Q: The target is segregation and condensation protein B from Eubacteriaceae: MNEKDKKSIIESILFAMGEPVSLGELSQALEEDSTSVKKTIQELMDEYKDAGRGVRIKQMNNRYQMCTDPQNYEFIHKLLYEKNKASLSQASLETLAIIAYKQPVTRVEIEALRGVKSSSSIQTLLDRNLIKEGGRLDAPGKPMLFETTVEFLKYSNITNIKELPSYDEFVNGIQEKIVEK
The starting design is a 92-residue minibinder: DDDDELIEALREIIKRILRIIRRARRGGRKLTKEENKRLFQLFLFFFALLSQLSDKDEKKEAREKYNDYFSSDDDDDDSELFRFFRRRFIFR

In silico complex, binder last:
Amino acid sequence: MNEKDKKSIIESILFAMGEPVSLGELSQALEEDSTSVKKTIQELMDEYKDAGRGVRIKQMNNRYQMCTDPQNYEFIHKLLYEKNKASLSQASLETLAIIAYKQPVTRVEIEALRGVKSSSSIQTLLDRNLIKEGGRLDAPGKPMLFETTVEFLKYSNITNIKELPSYDEFVNGIQEKIVEK
Amino acid sequence: DDDDELIEALREIIKRILRIIRRARRGGRKLTKEENKRLFQLFLFFFALLSQLSDKDEKKEAREKYNDYFSSDDDDDDSELFRFFRRRFIFR
Repeated sequence: MNEKDKKSIIESILFAMGEPVSLGELSQALEEDSTSVKKTIQELMDEYKDAGRGVRIKQMNNRYQMCTDPQNYEFIHKLLYEKNKASLSQASLETLAIIAYKQPVTRVEIEALRGVKSSSSIQTLLDRNLIKEGGRLDAPGKPMLFETTVEFLKYSNITNIKELPSYDEFVNGIQEKIVEK
Repeated sequence: DDDDELIEALREIIKRILRIIRRARRGGRKLTKEENKRLFQLFLFFFALLSQLSDKDEKKEAREKYNDYFSSDDDDDDSELFRFFRRRFIFR
């Protein structure tokens, strides 16, 4: 299979999936080793960037996703803004923070940490595609687990969940400042 | 007590948030992309730490202090910058 055919197949998969696709999934689909597939994807990414197209291929760890050129965000945002007018409420931000730092988590765990019912906040975050259902806890009732999405990474303007402030490192750093004083 | 450390961390986060907002306001400028990114991360971090408080009264007090900082008419321009920051990250 030549490189042009591999690039065509990768483009089609990334376009059709709409979600991040792992290097392993692409390698299986192409029946090629991951080193070869990664090289082909990198070339394809460079071609999109060099051509100045309105579409890009974004890499997040070993996952790849078709996305829009960030420079066009203002135009896309204008079109979508009137349909999705509200910023996230404080309740939704609080719920999102718990999921982002504690994922995978159940609704009961979220409610315990917040001290209030959270079904409305969870539904808002699901509707905005900032969180998703990520399986079920192996416990009585098999409650649903929630986790953040790639859209959350875009919303927060980070490429990796680890770019969020480290809970332990921040708390330890504050203790060191107090002691040094 | 672990809650004492968390409360100090929450205070420090609020100070960092306000420092970023007030620096931009003093300069008569809008927040940069990096400042917006950092503010959003600090807000998430604040609520993550808030969720870790074990004492319900302390959790309520910390939440009230957050509301006072960002809902007070005393700092209307700071509130507008905060709302502008949140709207900046609305994306479908």
How does it sit?

A: All structures and binding effects here are computed rather than measured. Binder helix 2 lays F40, L44, F45, F47, A48 and L49 across a largely hydrophobic surface that includes target L93, L96, A97, Y101, F152 and Y167. Helix 1 covers target F170, while helix 3 makes polar contacts with target Q90, E94 and L113.

Q: The first round mutates the binder with R63K and Y66H. What happens?

A: In helix 3, R63 forms a salt bridge with target E94, and Y66 rests against target Q90. The pair is expected to reduce affinity, so the start remains the parent, the design that mutations build on. The variant cannot be placed reliably. Lysine keeps the charge but may bridge less well, though either mutation could be responsible.

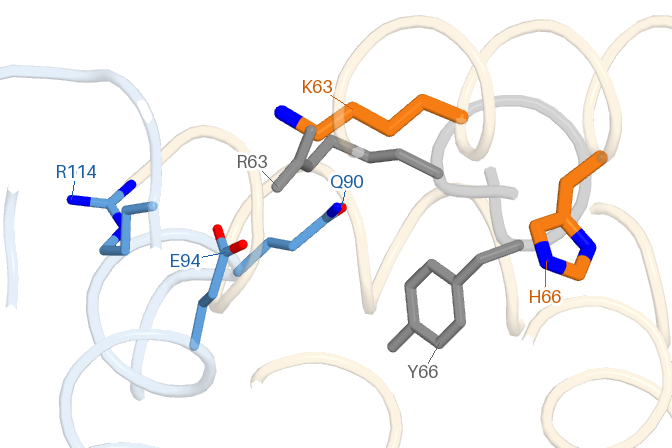
R63K and Y66H overlaid on the parent's pose near target Q90, E94 and R114, with old side chains gray, new ones orange and target residues blue. Throughout, dashed lines are the polar contacts of just the one model drawn; only those that persist from model to model count as bonds in the text.

Q: What about L49A?

A: L49, in helix 2, leans on target Y167. The variant is predicted to bind more weakly and is dropped. Its pose is uncertain, but alanine is probably too short to cover that ring.

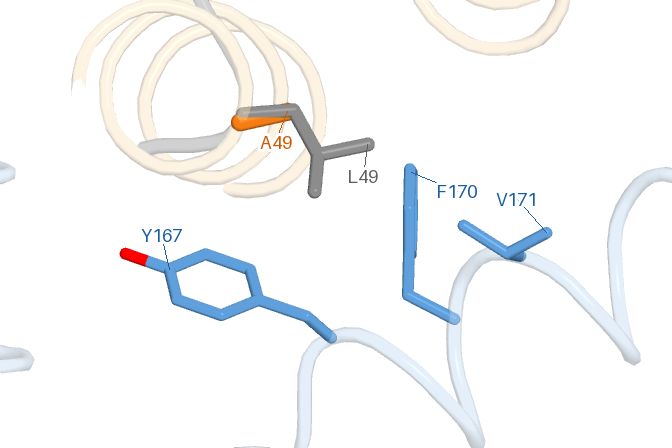
L49A near target Y167, F170 and V171.

Q: And F45Y with L49M?

A: Besides L49's contact with target Y167, this affects F45, which nestles among target Y101, P165, S166, Y167 and F170. The pair is expected to hurt and is discarded. No dependable pose emerges; a buried hydroxyl or a more flexible side chain might be the cost.

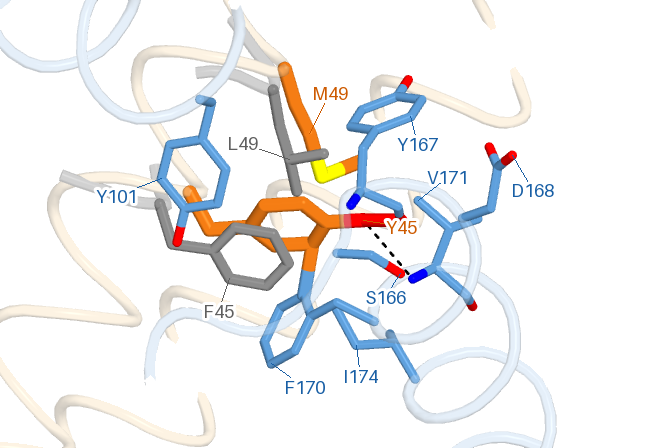
F45Y and L49M near target Y101, Y167 and F170.

Q: What does D78E do?

A: D78, in helix 4, has no lasting contact with the target. The mutation is expected to enhance affinity, and this variant becomes the parent. The pose shifts and binder S51 loses target L113, but E78 gains no partner, so the contacts don't explain the improvement.

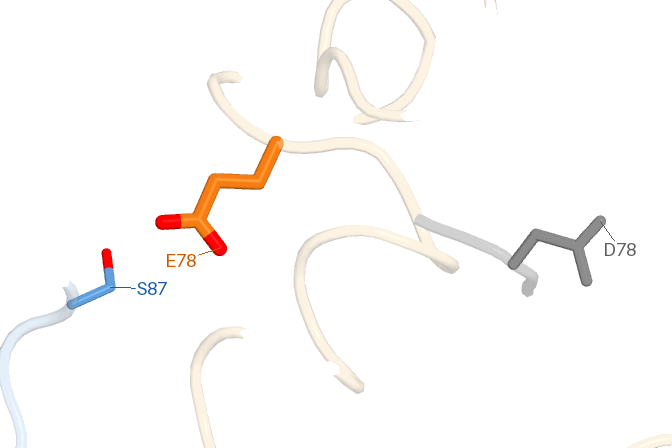
D78E near target S87, with the old binder overlaid on the new pose.

Q: And its neighbor, with S79R?

A: S79 also sits off the interface. Arginine is predicted to be very harmful here, and the parent stays. With no trustworthy pose, the cause is unclear.

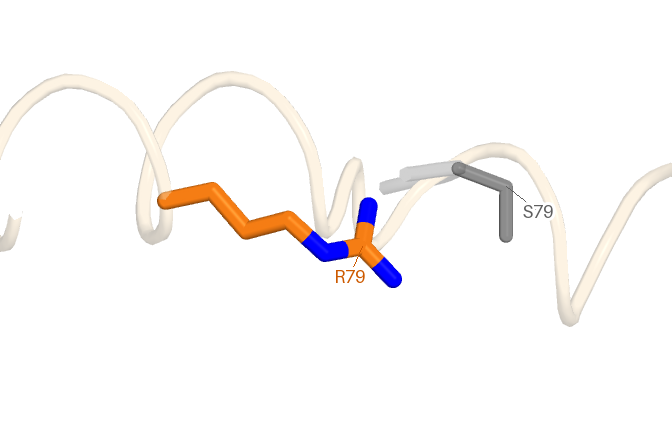
S79R overlaid on the parent's pose, with no target residue close enough to draw.

Q: How do F89N and F91L fare?

A: F89, in helix 4, grazes target L88, L93 and Y155, while F91, in a loop, makes no regular contact. The variant is predicted to bind much more weakly and is set aside. Its placement is unresolved, but losing two aromatic rings might weaken the binder's own packing or the interface edge.

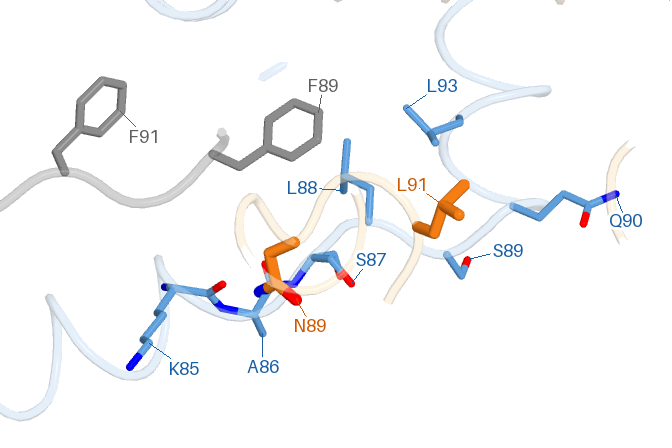
F89N and F91L overlaid on the parent's pose near target L88, Q90 and L93.

Q: What about L49F with F82L?

A: L49 meets target Y167, and F82, in helix 4, doesn't engage the target. Together they are expected to reduce affinity sharply, so neither is kept. No clear pose results. Every variant replacing L49 so far has fared worse, suggesting that leucine fits well, though only alanine is tested alone.

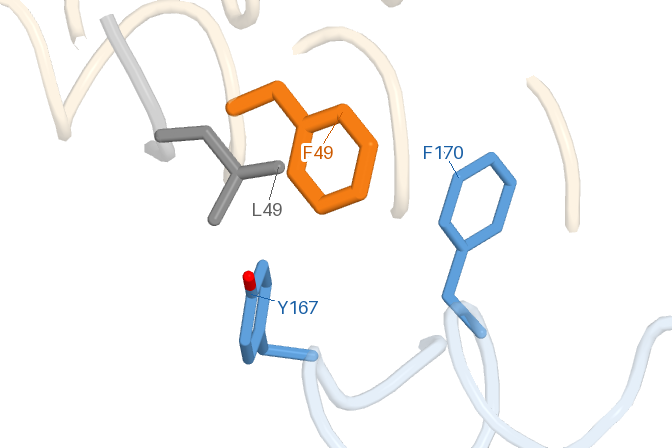
L49F overlaid on the parent's pose near target Y167 and F170.

Q: And A9G with K59Y?

A: A9, in helix 1, touches target F170, and K59, in helix 3, hydrogen bonds to the backbone of target L113. The pair is expected to hurt badly and is rejected. The binding mode is uncertain; glycine may loosen the helix, and tyrosine may not reproduce lysine's bond.

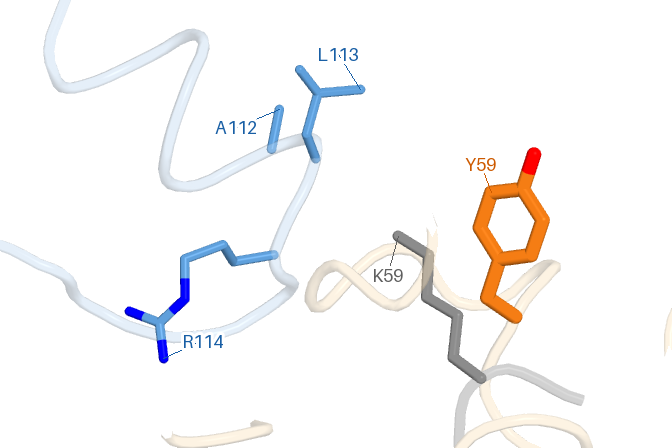
K59Y overlaid on the parent's pose near target A112, L113 and R114.

Q: What happens with Q52W?

A: In the parent, Q52 of helix 2 only brushes target K102. Tryptophan is predicted to be helpful and is carried forward. W52 lies against target Y101, K102 and Y167, so its broad ring probably covers surface that glutamine left open. Binder E5, A48 and I90 also gain contacts with target V171, A97 and S87, respectively.

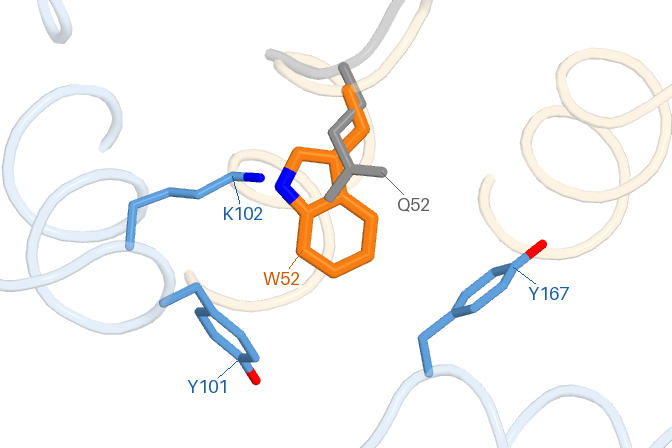
Q52W beside target Y101, K102 and Y167.

Q: What does S79R do on this parent?

A: S79 still has no stable partner on the target. The variant is predicted to bind far more weakly and is dropped. Again it cannot be placed reliably, and the contacts offer no reason.

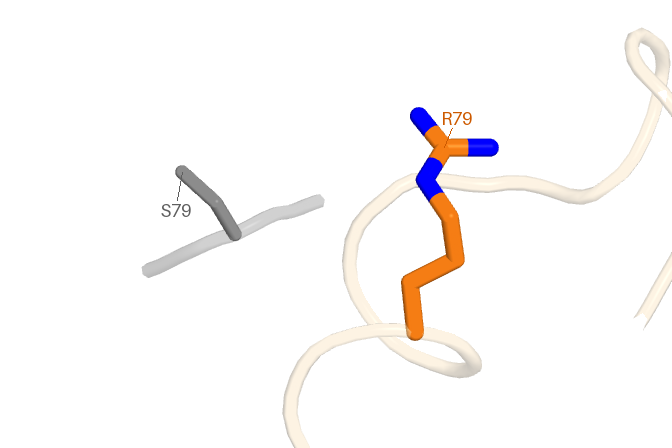
S79R overlaid on the parent's pose, with no target residue within drawing range.

Q: How about Y66F and L81F?

A: Y66 rests against target Q90, while L81, in helix 4, is off the interface. This variant is predicted to bind more tightly and becomes the parent. F66 still meets target Q90, and binder N67 regains a hydrogen bond to it, while A48 loses target A97. F81 stays out of contact. The hydroxyl at 66 seems dispensable, but the credit cannot be divided.

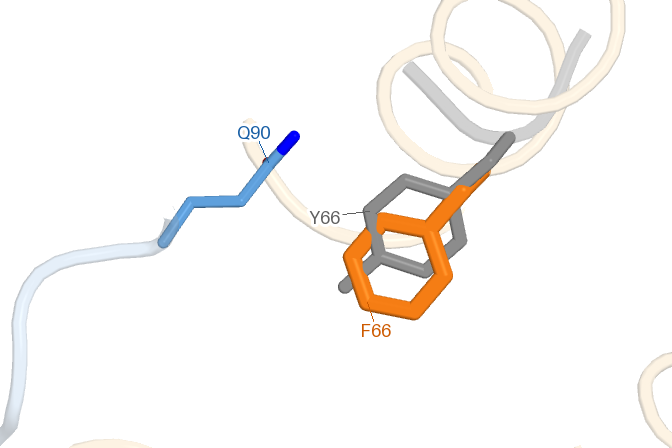
Y66F beside target Q90.

Q: And K59V with N67T?

A: These helix 3 residues hydrogen bond to the target, K59 to the L113 backbone and N67 to Q90. A large loss of affinity is predicted, so the parent stands. The pose is undetermined, but valine's side chain cannot hydrogen bond, threonine has less reach, and both are beta-branched, which helices tend to disfavor.

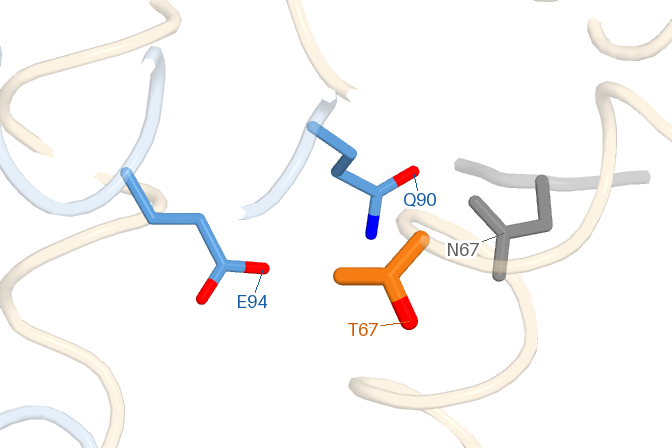
N67T overlaid on the parent's pose near target Q90 and E94.

Q: What do A9I and L44Q do?

A: A9 touches target F170, and L44, in helix 2, sits among target L93, L96, A97 and F152. The pair is predicted to be very harmful and is discarded. There is no reliable pose, but glutamine would plausibly bury a polar group in a greasy pocket, and isoleucine could crowd target F170.

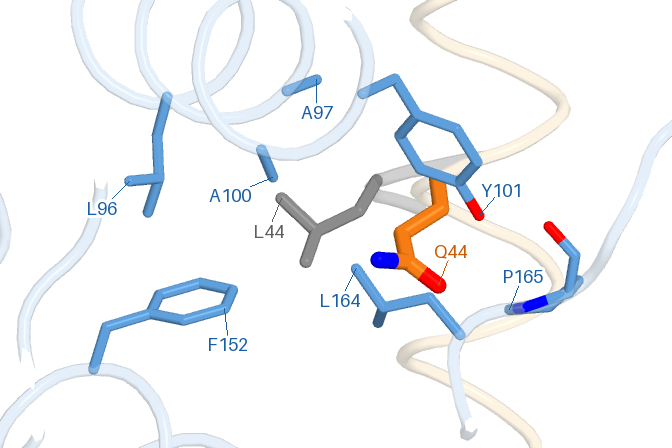
L44Q overlaid on the parent's pose near target L96, A97 and F152.

Q: What about E5D and I13Y?

A: In helix 1, E5 lies along target Y167 and V171, and I13 meets target F170. These are expected to reduce affinity greatly and are not kept. Placement is again uncertain; aspartate may be too short, or tyrosine too bulky.

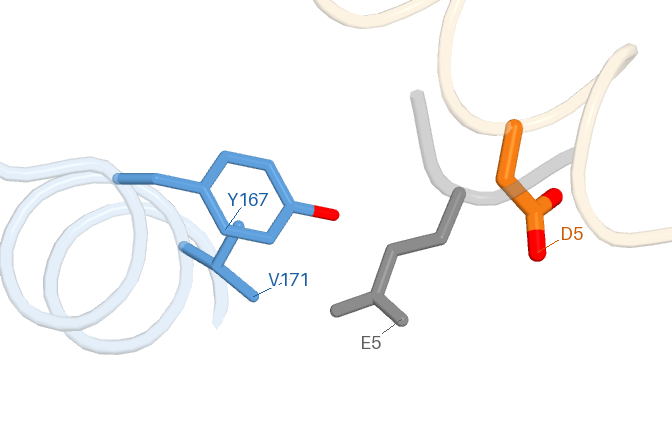
E5D overlaid on the parent's pose near target Y167 and V171.

Q: And Q41R with F82G?

A: Q41, in helix 2, touches target P165, while F82 remains off the interface. The pair is expected to help, making this the new parent. R41 hydrogen bonds to the backbone of target S156 and lies against target L164, although binder W52 loses target K102. G82 makes no steady contact. Arginine's reach into this loop region is a plausible reason, but neither mutation is tested alone.

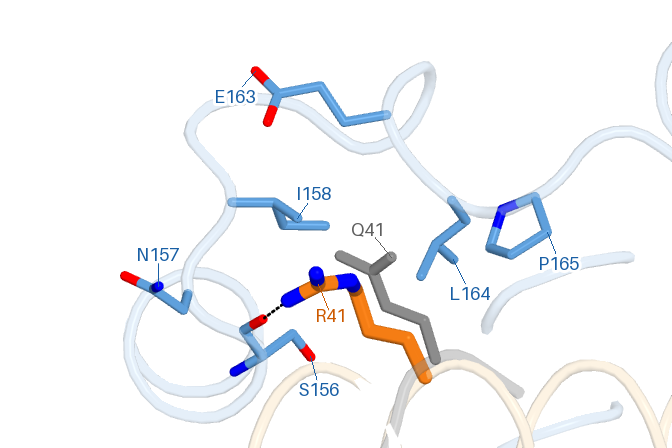
Q41R near target S156, L164 and P165.

Q: What does L44I do?

A: L44 now contacts target L96, A97 and F152. The swap is predicted to be harmless but no real improvement, so leucine stays. I44 trades target F152 for Y101, and binder F85 picks up target L93. The pocket apparently accepts either hydrophobic shape.

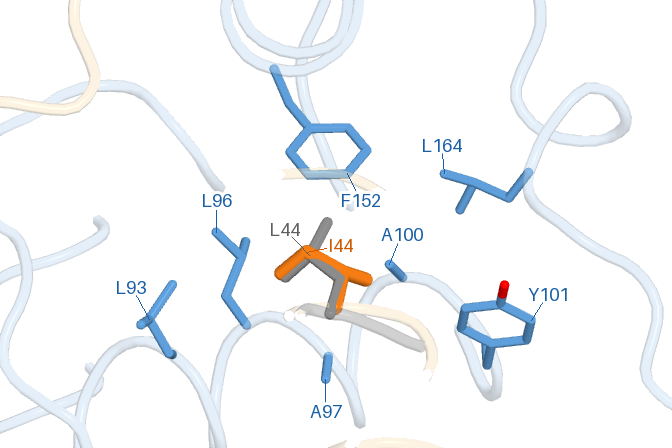
L44I among target L96, A97, Y101 and F152.

Q: And S79R together with R92S?

A: Neither S79 nor the terminal R92 holds on to the target. Affinity is expected to stay about the same, and the parent is retained. Neither new residue finds a partner, but the pose shifts: binder W52 regains target K102, and binder R16 moves away from the like-charged target K177. R79 is tolerated here, perhaps because R92S offsets its charge or because the parent has changed.

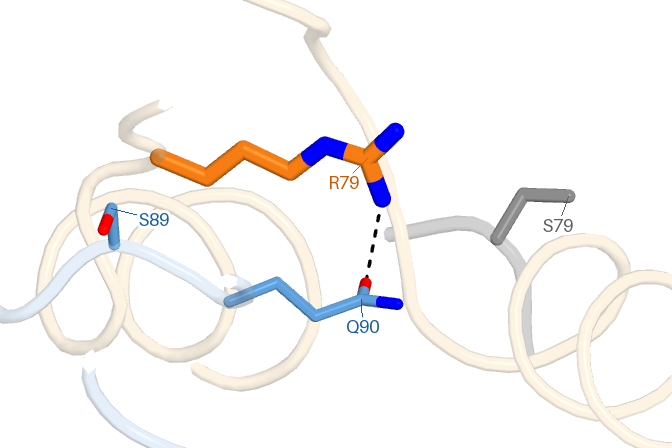
S79R near target S89 and Q90, with the old binder overlaid on the new pose.

Q: Which design comes out best?

A: The one carrying Q41R, Q52W, Y66F, D78E, L81F and F82G, predicted to bind far more tightly than the start, with a confidently modelled interface: DDDDELIEALREIIKRILRIIRRARRGGRKLTKEENKRLFRLFLFFFALLSWLSDKDEKKEAREKFNDYFSSDDDDDESEFGRFFRRRFIFR

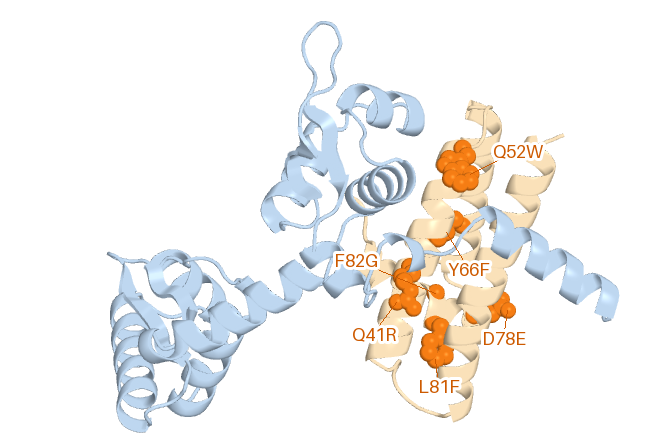
The final complex, with the target pale blue, the binder pale orange and side chains that differ from the start as orange spheres.

Q: So what does this target want from a binder?

A: The predictions favor a hydrophobic helix 2: phenylalanines at binder positions 40, 45 and 47, leucine or isoleucine at 44 over target L96 and A97, and leucine at 49 and tryptophan at 52 against target Y167. In helix 1, they favor keeping A9 and I13 against target F170. Around this core, long charged side chains suit the edges, with R41 and K59 reaching the backbone of target S156 and L113, and R63 pairing with target E94.

They disfavor trimming L49 and, on weaker evidence from paired mutations, adding polarity at 44 or 45, resizing helix 1's contact residues, or replacing K59 or F89. Helix 4 positions off the interface also affect predicted affinity, in ways that depend on context and that the contacts don't explain.